Q: Which surface does the binder cover on this HxlR family transcriptional regulator from Nitrososphaerota?

Target: MIDFLVDGCKCCPIDNTFQIIGKKFTLHILRNMIILNQHHFNEFLDSIEGINPNTLSTRLKEMEKTGLIEKNIYNETPVRIEYTLTKKGKALQPILEEMAKFSTKFCCDDVFCDAKPRTFRQVYGSTFQL

Starting minibinder: GKKREELIKEYRKQAEELISELSPEMREIGERLFEQDIGDEVLKNKSEKQIERAFYGVKFELSELKREEQ

Predicted complex (target, then binder):
């Protein structure tokens, strides 16, 4: 079953990561947490196109269970429940960067109104401090 | 109108039921969330869509408080 893997592997690492982040909207939530610094349910609900409240709730619970995010009760005025990235969740940022690099290089006619290519730095430079 | 008021009443009933299931210390937090997000003054000038969004948010937050107790 895993004959192409080196000794000591219990599973394919790529398959493992796919099981963690491969459901619809998981990477959108991570993108918004990393790029837009969002932390609250209604921020995600308002900004992620096509997501409904039940799906968002389910994804957040799954992401918490897999250790990507943690829930914090912000007991001040106003009271808010805040989601923050764990160390594990933050480690997914380079994957988002590579996804963006692919699109800005190879999918410029899909991504940009003028269909002209742009570098990753031209699009995300301030966000990733490039 | 009458439909808007019935919707708000139903949403608040659901939120109050969730709050009643919380421990006493979490209930205080839940009541603050209720007033902050779906209290009378907060909803006063909101559309039905905005009211629904506020209710989804508070309902989710109350359910997360319950999960925190477990």
């Amino acid at each position: 079953m895993i004959d192409f893997l080196v000794d000591g592997c219990k599973c394919c690492p790529i398959d493992n990561t796919f099981q963690i982040i491969g459901k619809k909207f998981t990477l959108h939530i991570l993108r918004n947490m990393i790029i837009l610094n969002q932390h609250h349910f209604n921020e995600f609900l308002d900004s992620i196109e096509g997501i409904n409240p039940n799906t968002l709730s389910t994804r957040l619970k799954e992401m918490e269970k897999t250790g990507l995010i943690e829930k914090n009760i912000y007991n001040e005025t106003p009271v808010r429940i805040e989601y923050t990235l764990t160390k594990k969740g933050k480690a997914l940022q380079p994957i988002l960067e590579e996804m963006a690099k692919f699109s800005t290089k190879f999918c410029c006619d899909d991504v940009f109104c003028d269909a002209k290519p742009r570098t990753f730095r031209q699009v995300y430079g301030s966000t990733f401090q490039l | 109108g009458k439909k808007r008021e019935e919707l708000i009443k139903e949403y608040r009933k659901q939120a109050e039921e969730l709050i009643s299931e919380l421990s006493p210390e979490m209930r205080e937090i839940g009541e603050r969330l209720f007033e902050q997000d779906i209290g009378d003054e907060v909803l006063k000038n909101k559309s039905e869509k905005q009211i629904e969004r506020a209710f989804y948010g508070v309902k989710f937050e109350l359910s997360e408080l319950k999960r925190e107790e477990q």

A: It covers a helical patch and neighboring strands joined by a loop. The binder's second helix meets the loop, Asn75 to Val79, while its third runs from the target's Asp46 past Phe41 to Ile81 and Lys71. All structures and binding outcomes here are computer predictions, not measurements.

Q: What does Glu64→Ala + Glu68→Ala do to the binder?

A: The mutant ranks level with the parent, the best design so far. Both glutamates give up salt bridges to the target's Lys71, but binder Glu64 also stops crowding the target's own Glu64. Lost attraction and relieved repulsion may cancel. The parent stays.

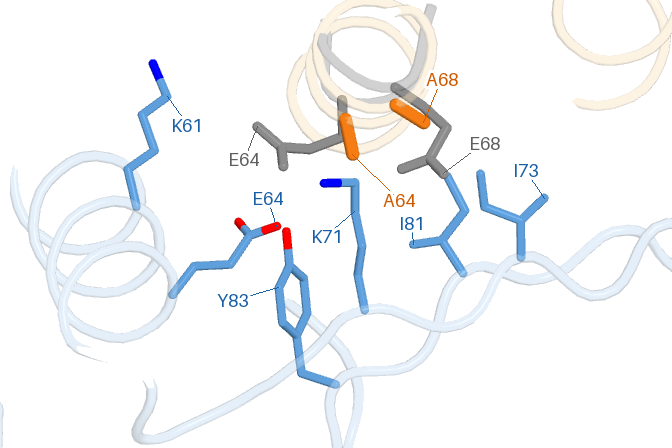
Glu64→Ala + Glu68→Ala near target Glu64, Lys71 and Ile73, with old side chains gray, new ones orange and target residues blue. Throughout, dashed lines are the polar contacts of just the one model drawn; the description keeps to bonds found in a majority of the models.

Q: And Ile38→Leu + Phe60→His?

A: That is a large predicted gain, and it becomes the parent. Phe60 lies against the target's Phe41, Ser57, Leu60 and Tyr83. Histidine still touches Phe41 and adds hydrogen bonds to Ser57 and Tyr83, whose hydroxyls plausibly suit a polar ring. Position 38 has no lasting target contact, making His60 the likelier cause, though neither substitution is tested alone.

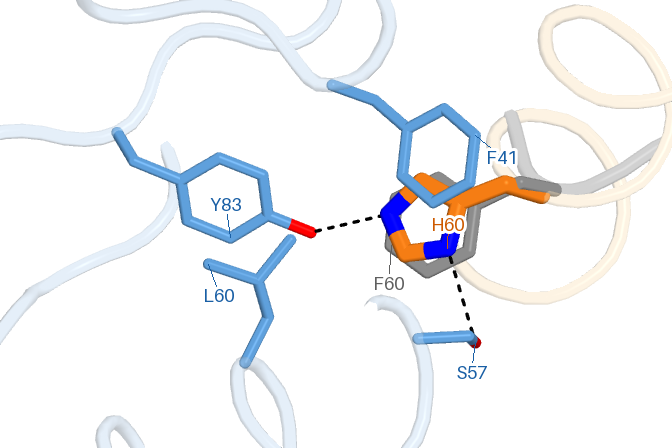
Phe60→His among target Phe41, Ser57, Leu60 and Tyr83.

Q: How does Arg53→Lys fare?

A: Its rank is essentially unchanged, so it is not kept. On the third helix, lysine preserves arginine's salt bridge to the target's Asp46, touches Leu45 and makes a backbone hydrogen bond with Asn42. Either positive side chain seems to serve.

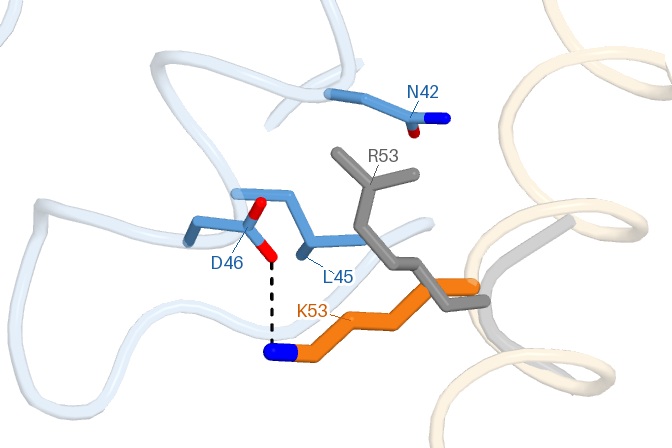
Arg53→Lys beside target Asn42, Leu45 and Asp46.

Q: What about Arg32→Phe + Lys59→Leu + Arg67→Met?

A: It ranks far lower, with no reliable bound arrangement. In the parent, Arg32 hydrogen-bonds to the target's Asn75, Thr77 and Glu76 backbone, Arg67 pairs with target Glu64, and Lys59 makes no stable contact. Hydrophobic replacements cannot supply those polar interactions, but the blame cannot be divided.

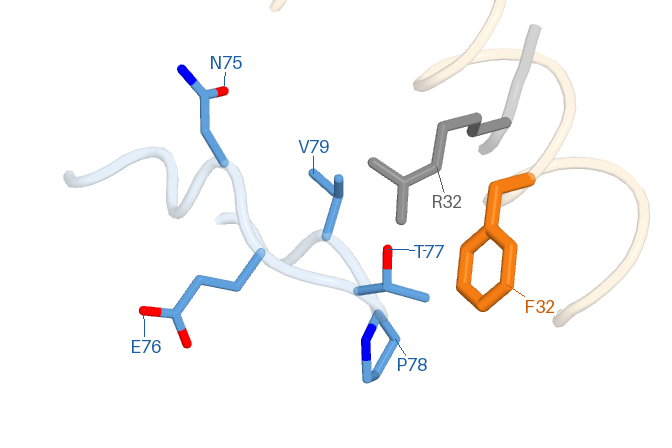
Arg32→Phe at the target loop from Asn75 to Val79.

Q: What comes of Glu61→Asn?

A: A predicted gain, which is carried forward. Asparagine stays against the target's Ile81 but drops the salt bridge to Arg80 and the hydrogen bond to Ile81's backbone. Binder Asp37 also loses Arg80, while Leu65 gains contact with Ile81 and Ser63 bonds to target Lys61. A shorter, neutral residue may let the helix settle better.

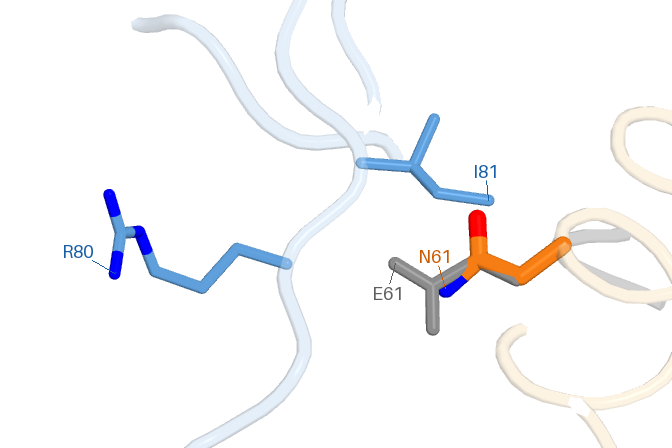
Glu61→Asn next to target Arg80 and Ile81.

Q: And Gln50→Glu + Arg53→Lys?

A: The prediction hardly moves, and the parent stands. Binder position 50 stays clear of the target, while Lys53 again maintains the charge pair with target Asp46.

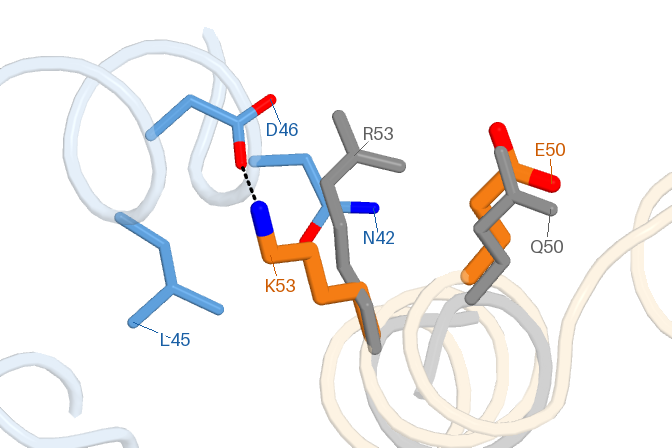
Gln50→Glu + Arg53→Lys, with target Asn42, Leu45 and Asp46.

Q: How about Val42→Ala + Arg53→Lys + Ser63→Asn?

A: This mutant ranks higher and is the new parent. Lys53 holds the target's Asp46, Asn63 loses serine's hydrogen bond to target Lys61, and position 42, in a binder loop, remains off the interface. The contacts do not explain the gain. Lys53 was neutral alone, which points to the other substitutions or the combination.

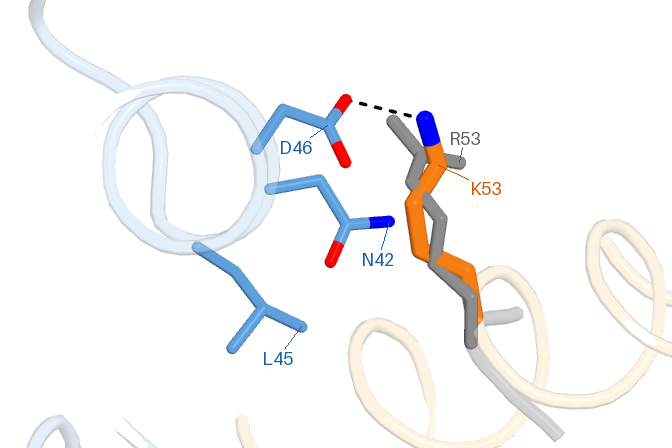
Arg53→Lys facing target Asn42, Leu45 and Asp46.

Q: What does Glu25→Lys + Leu62→Val give?

A: No real change in rank, so it is left behind. Neither position engages the target, which may be why a charge reversal is tolerated. Binder Tyr56 slips off target Leu45 without evident cost.

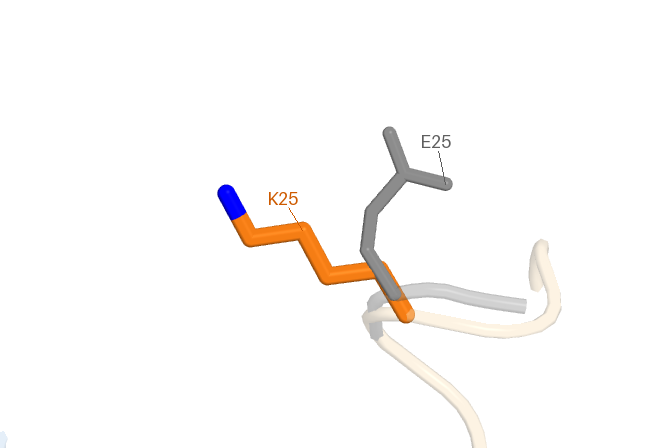
Glu25→Lys, with no target residue near enough to show.

Q: And Gln36→Glu?

A: A predicted loss. On the second helix, Gln36 rests against the target's Pro78 and Val79 and hydrogen-bonds to the Val79 backbone. Glutamate keeps that bond and Pro78 but loses the packing against Val79, which binder Ile29 now touches. A negative charge may sit poorly on this loop, which already carries Glu76.

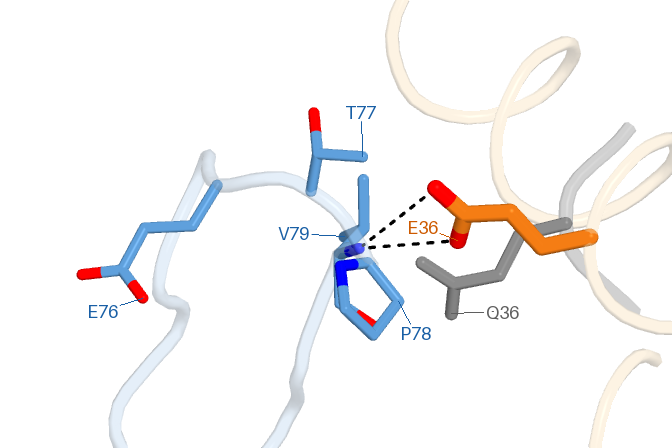
Gln36→Glu against target Glu76, Thr77, Pro78 and Val79.

Q: What about Leu62→Val alone?

A: It ranks alongside the parent and is not adopted. Neither side chain reaches the target steadily. Binder Tyr56 again leaves target Leu45, suggesting that this contact is dispensable.

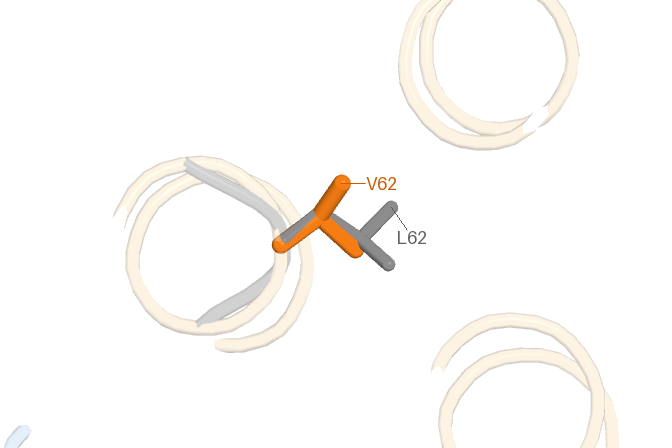
Leu62→Val, with no target residue within drawing distance.

Q: How does Leu33→Tyr + Asn61→Ser + Leu65→Lys do?

A: The predicted loss is large, and no dependable binding mode emerges. In the parent, Leu33 covers the target's Val79, Asn61 meets Ile81, and Leu65 spans Ile73 and Ile81. Putting a charge on that hydrophobic strand surface is plausibly costly, though the accompanying substitutions could also be responsible.

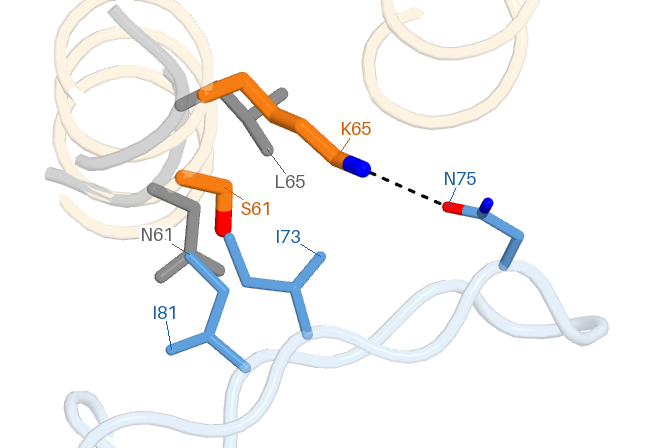
Asn61→Ser + Leu65→Lys near target Ile73, Asn75 and Ile81.

Q: And Gln36→Leu + Lys53→Tyr + Ala54→Tyr?

A: It ranks lower. Leu36 retains the target's Pro78 but loses Val79, including the backbone hydrogen bond. Tyr53 reaches target Leu45 but cannot form the Asp46 salt bridge, and Tyr54, like alanine, only grazes Asn42. Either lost polar interaction could account for the drop.

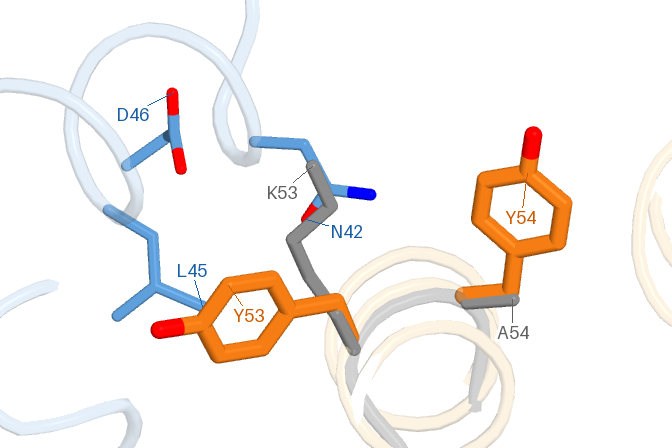
Lys53→Tyr + Ala54→Tyr by target Asn42, Leu45 and Asp46.

Q: What happens with Lys13→Glu + Gly57→Phe + His60→Phe?

A: The mutant falls far lower in rank and cannot be placed on the target with confidence. Phe60 forfeits histidine's hydrogen bonds to target Ser57 and Tyr83, yet the starting design accommodates it. Gly57 lies close to target Phe41 and Asn42, so a ring there may add crowding. Lys13, on the first helix, is outside the interface.

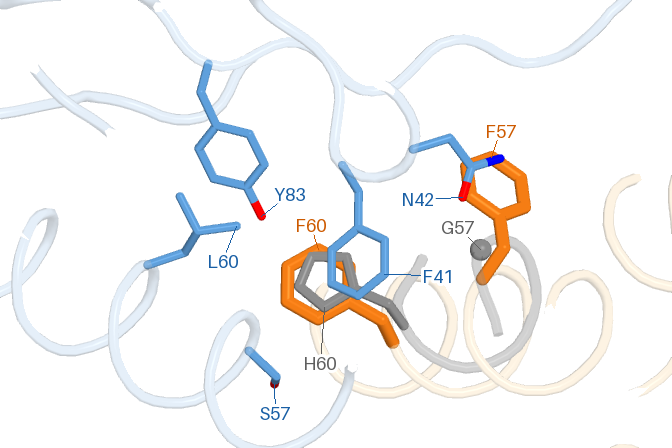
Gly57→Phe + His60→Phe, with target Phe41, Asn42, Ser57 and Tyr83.

Q: And Ala54→Leu?

A: It is predicted to be neutral, and the parent remains. Leucine merely brushes the target's Asn42, as alanine does, so the extra bulk apparently finds nothing to grip.

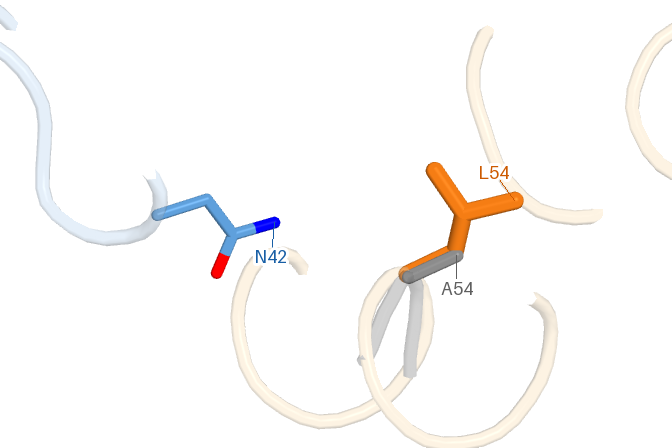
Ala54→Leu near target Asn42.

Q: What of Gln36→Asn + Glu64→Met + Leu65→Ala?

A: A large predicted loss. The shorter Asn36 scarcely reaches the target's Pro78 and Val79. Ala65 leaves Ile81 and nearly loses Ile73, while Met64 touches Lys61 and Lys71 without a salt bridge. Since alanine at 64 was tolerated in an earlier pair, the shortening at 36 and 65 is the likelier cause.

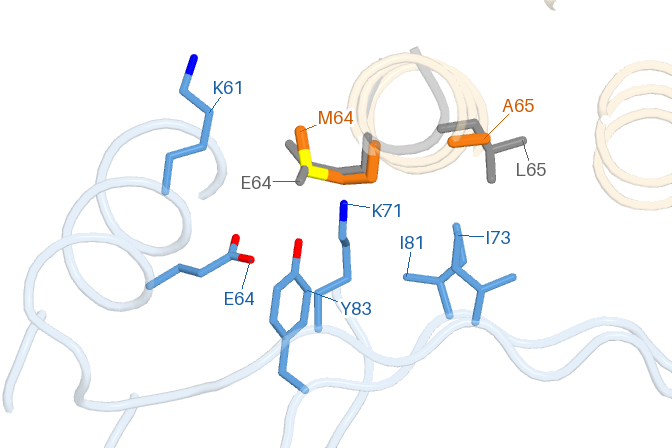
Glu64→Met + Leu65→Ala opposite target Lys61, Lys71, Ile73 and Ile81.

Q: How about Glu16→Gln + Ile51→Val?

A: It ranks about even and is set aside. These conservative substitutions, in the first and third helices, make no regular contact with the target.

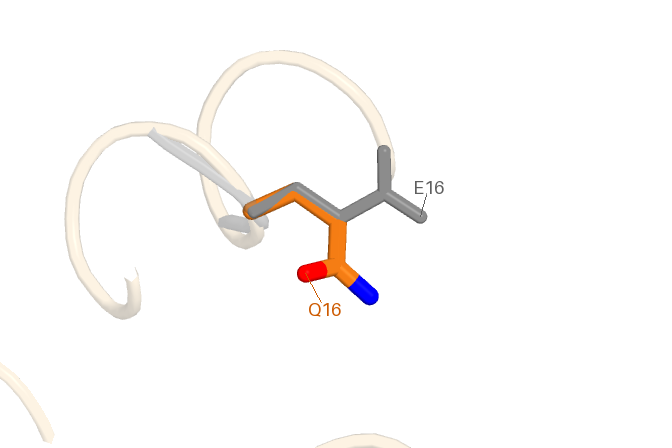
Glu16→Gln, with no target residue close enough to appear.

Q: And Arg32→Glu + Gln36→Glu?

A: This one ranks much lower. Glu32 loses arginine's hydrogen bonds to the target loop and only skims it, while Glu36 keeps just Pro78. The drop exceeds that of Gln36→Glu alone, implicating Arg32. Glutamate cannot donate those bonds and may be repelled by target Glu76.

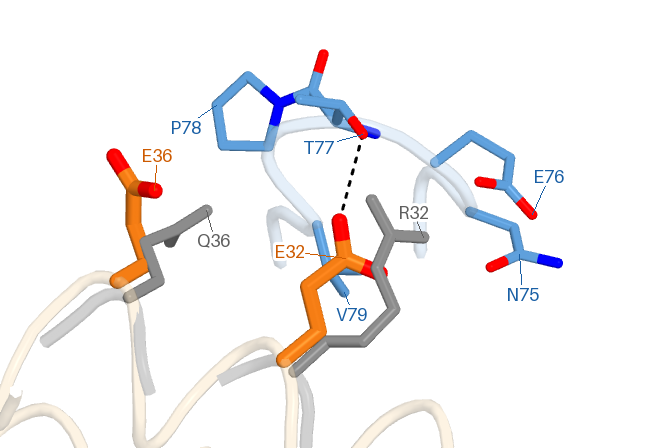
Arg32→Glu + Gln36→Glu along target Asn75 to Val79.

Q: What does Leu33→Tyr + Glu68→Lys do?

A: It brings a large predicted loss. Tyr33 keeps the target's Val79 and adds hydrogen bonds to the Arg80 and Ile81 backbone, but binder Leu65 comes off Ile81. Lys68 still touches target Ile73 but loses the Lys71 salt bridge. Displaced packing or the reversed charge may outweigh the new bonds; neither substitution is isolated.

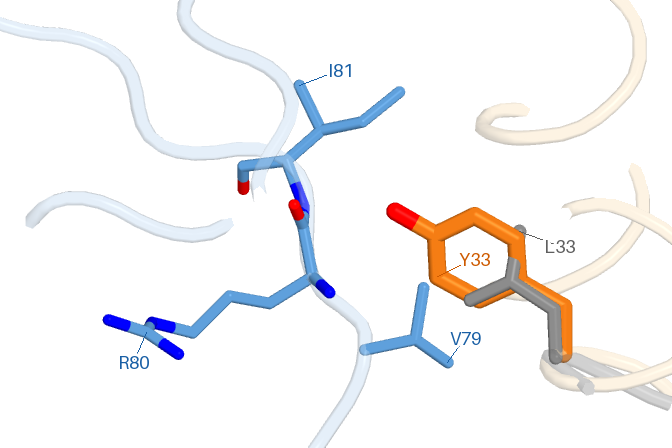
Leu33→Tyr beside target Val79, Arg80 and Ile81.

Q: Which design is best overall?

A: The last parent, which ranks far higher than the start and has a confidently predicted interface. It carries Ile38→Leu + Val42→Ala + Arg53→Lys + Phe60→His + Glu61→Asn + Ser63→Asn.

Its sequence is: GKKREELIKEYRKQAEELISELSPEMREIGERLFEQDLGDEALKNKSEKQIEKAFYGVKHNLNELKREEQ

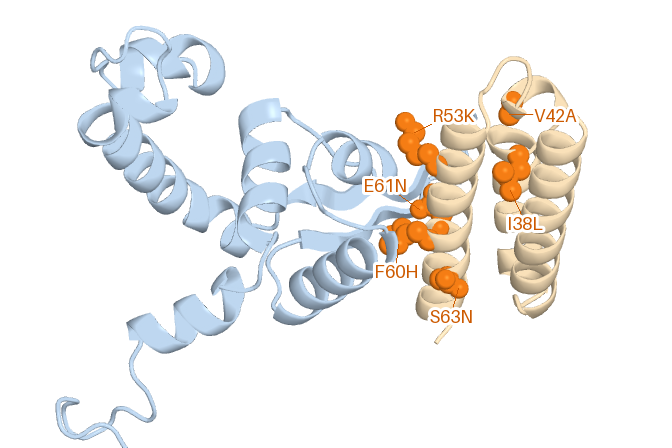
The final complex, with the target pale blue, the binder pale orange and side chains changed from the start as orange spheres.

Q: What does this target want from a binder?

A: The predictions favor long hydrogen-bond donors against its Asn75 to Val79 loop, supplied by binder Arg32 and Gln36. On the third helix, they favor a polar ring, His60, beside target Ser57 and Tyr83, neutral Asn61 against Ile81, and lysine or arginine at 53 opposite Asp46. Binder Leu33 and Leu65 suit the hydrophobic surface of Val79, Ile73 and Ile81. Salt bridges to target Lys71 appear less important.

The clearest thing to avoid is negative charge at binder positions 32 and 36. On evidence from combined substitutions only, the predictions also disfavor bulky rings at 33 and 57, a shortened side chain at 36 or 65, and lysine at 65 or 68.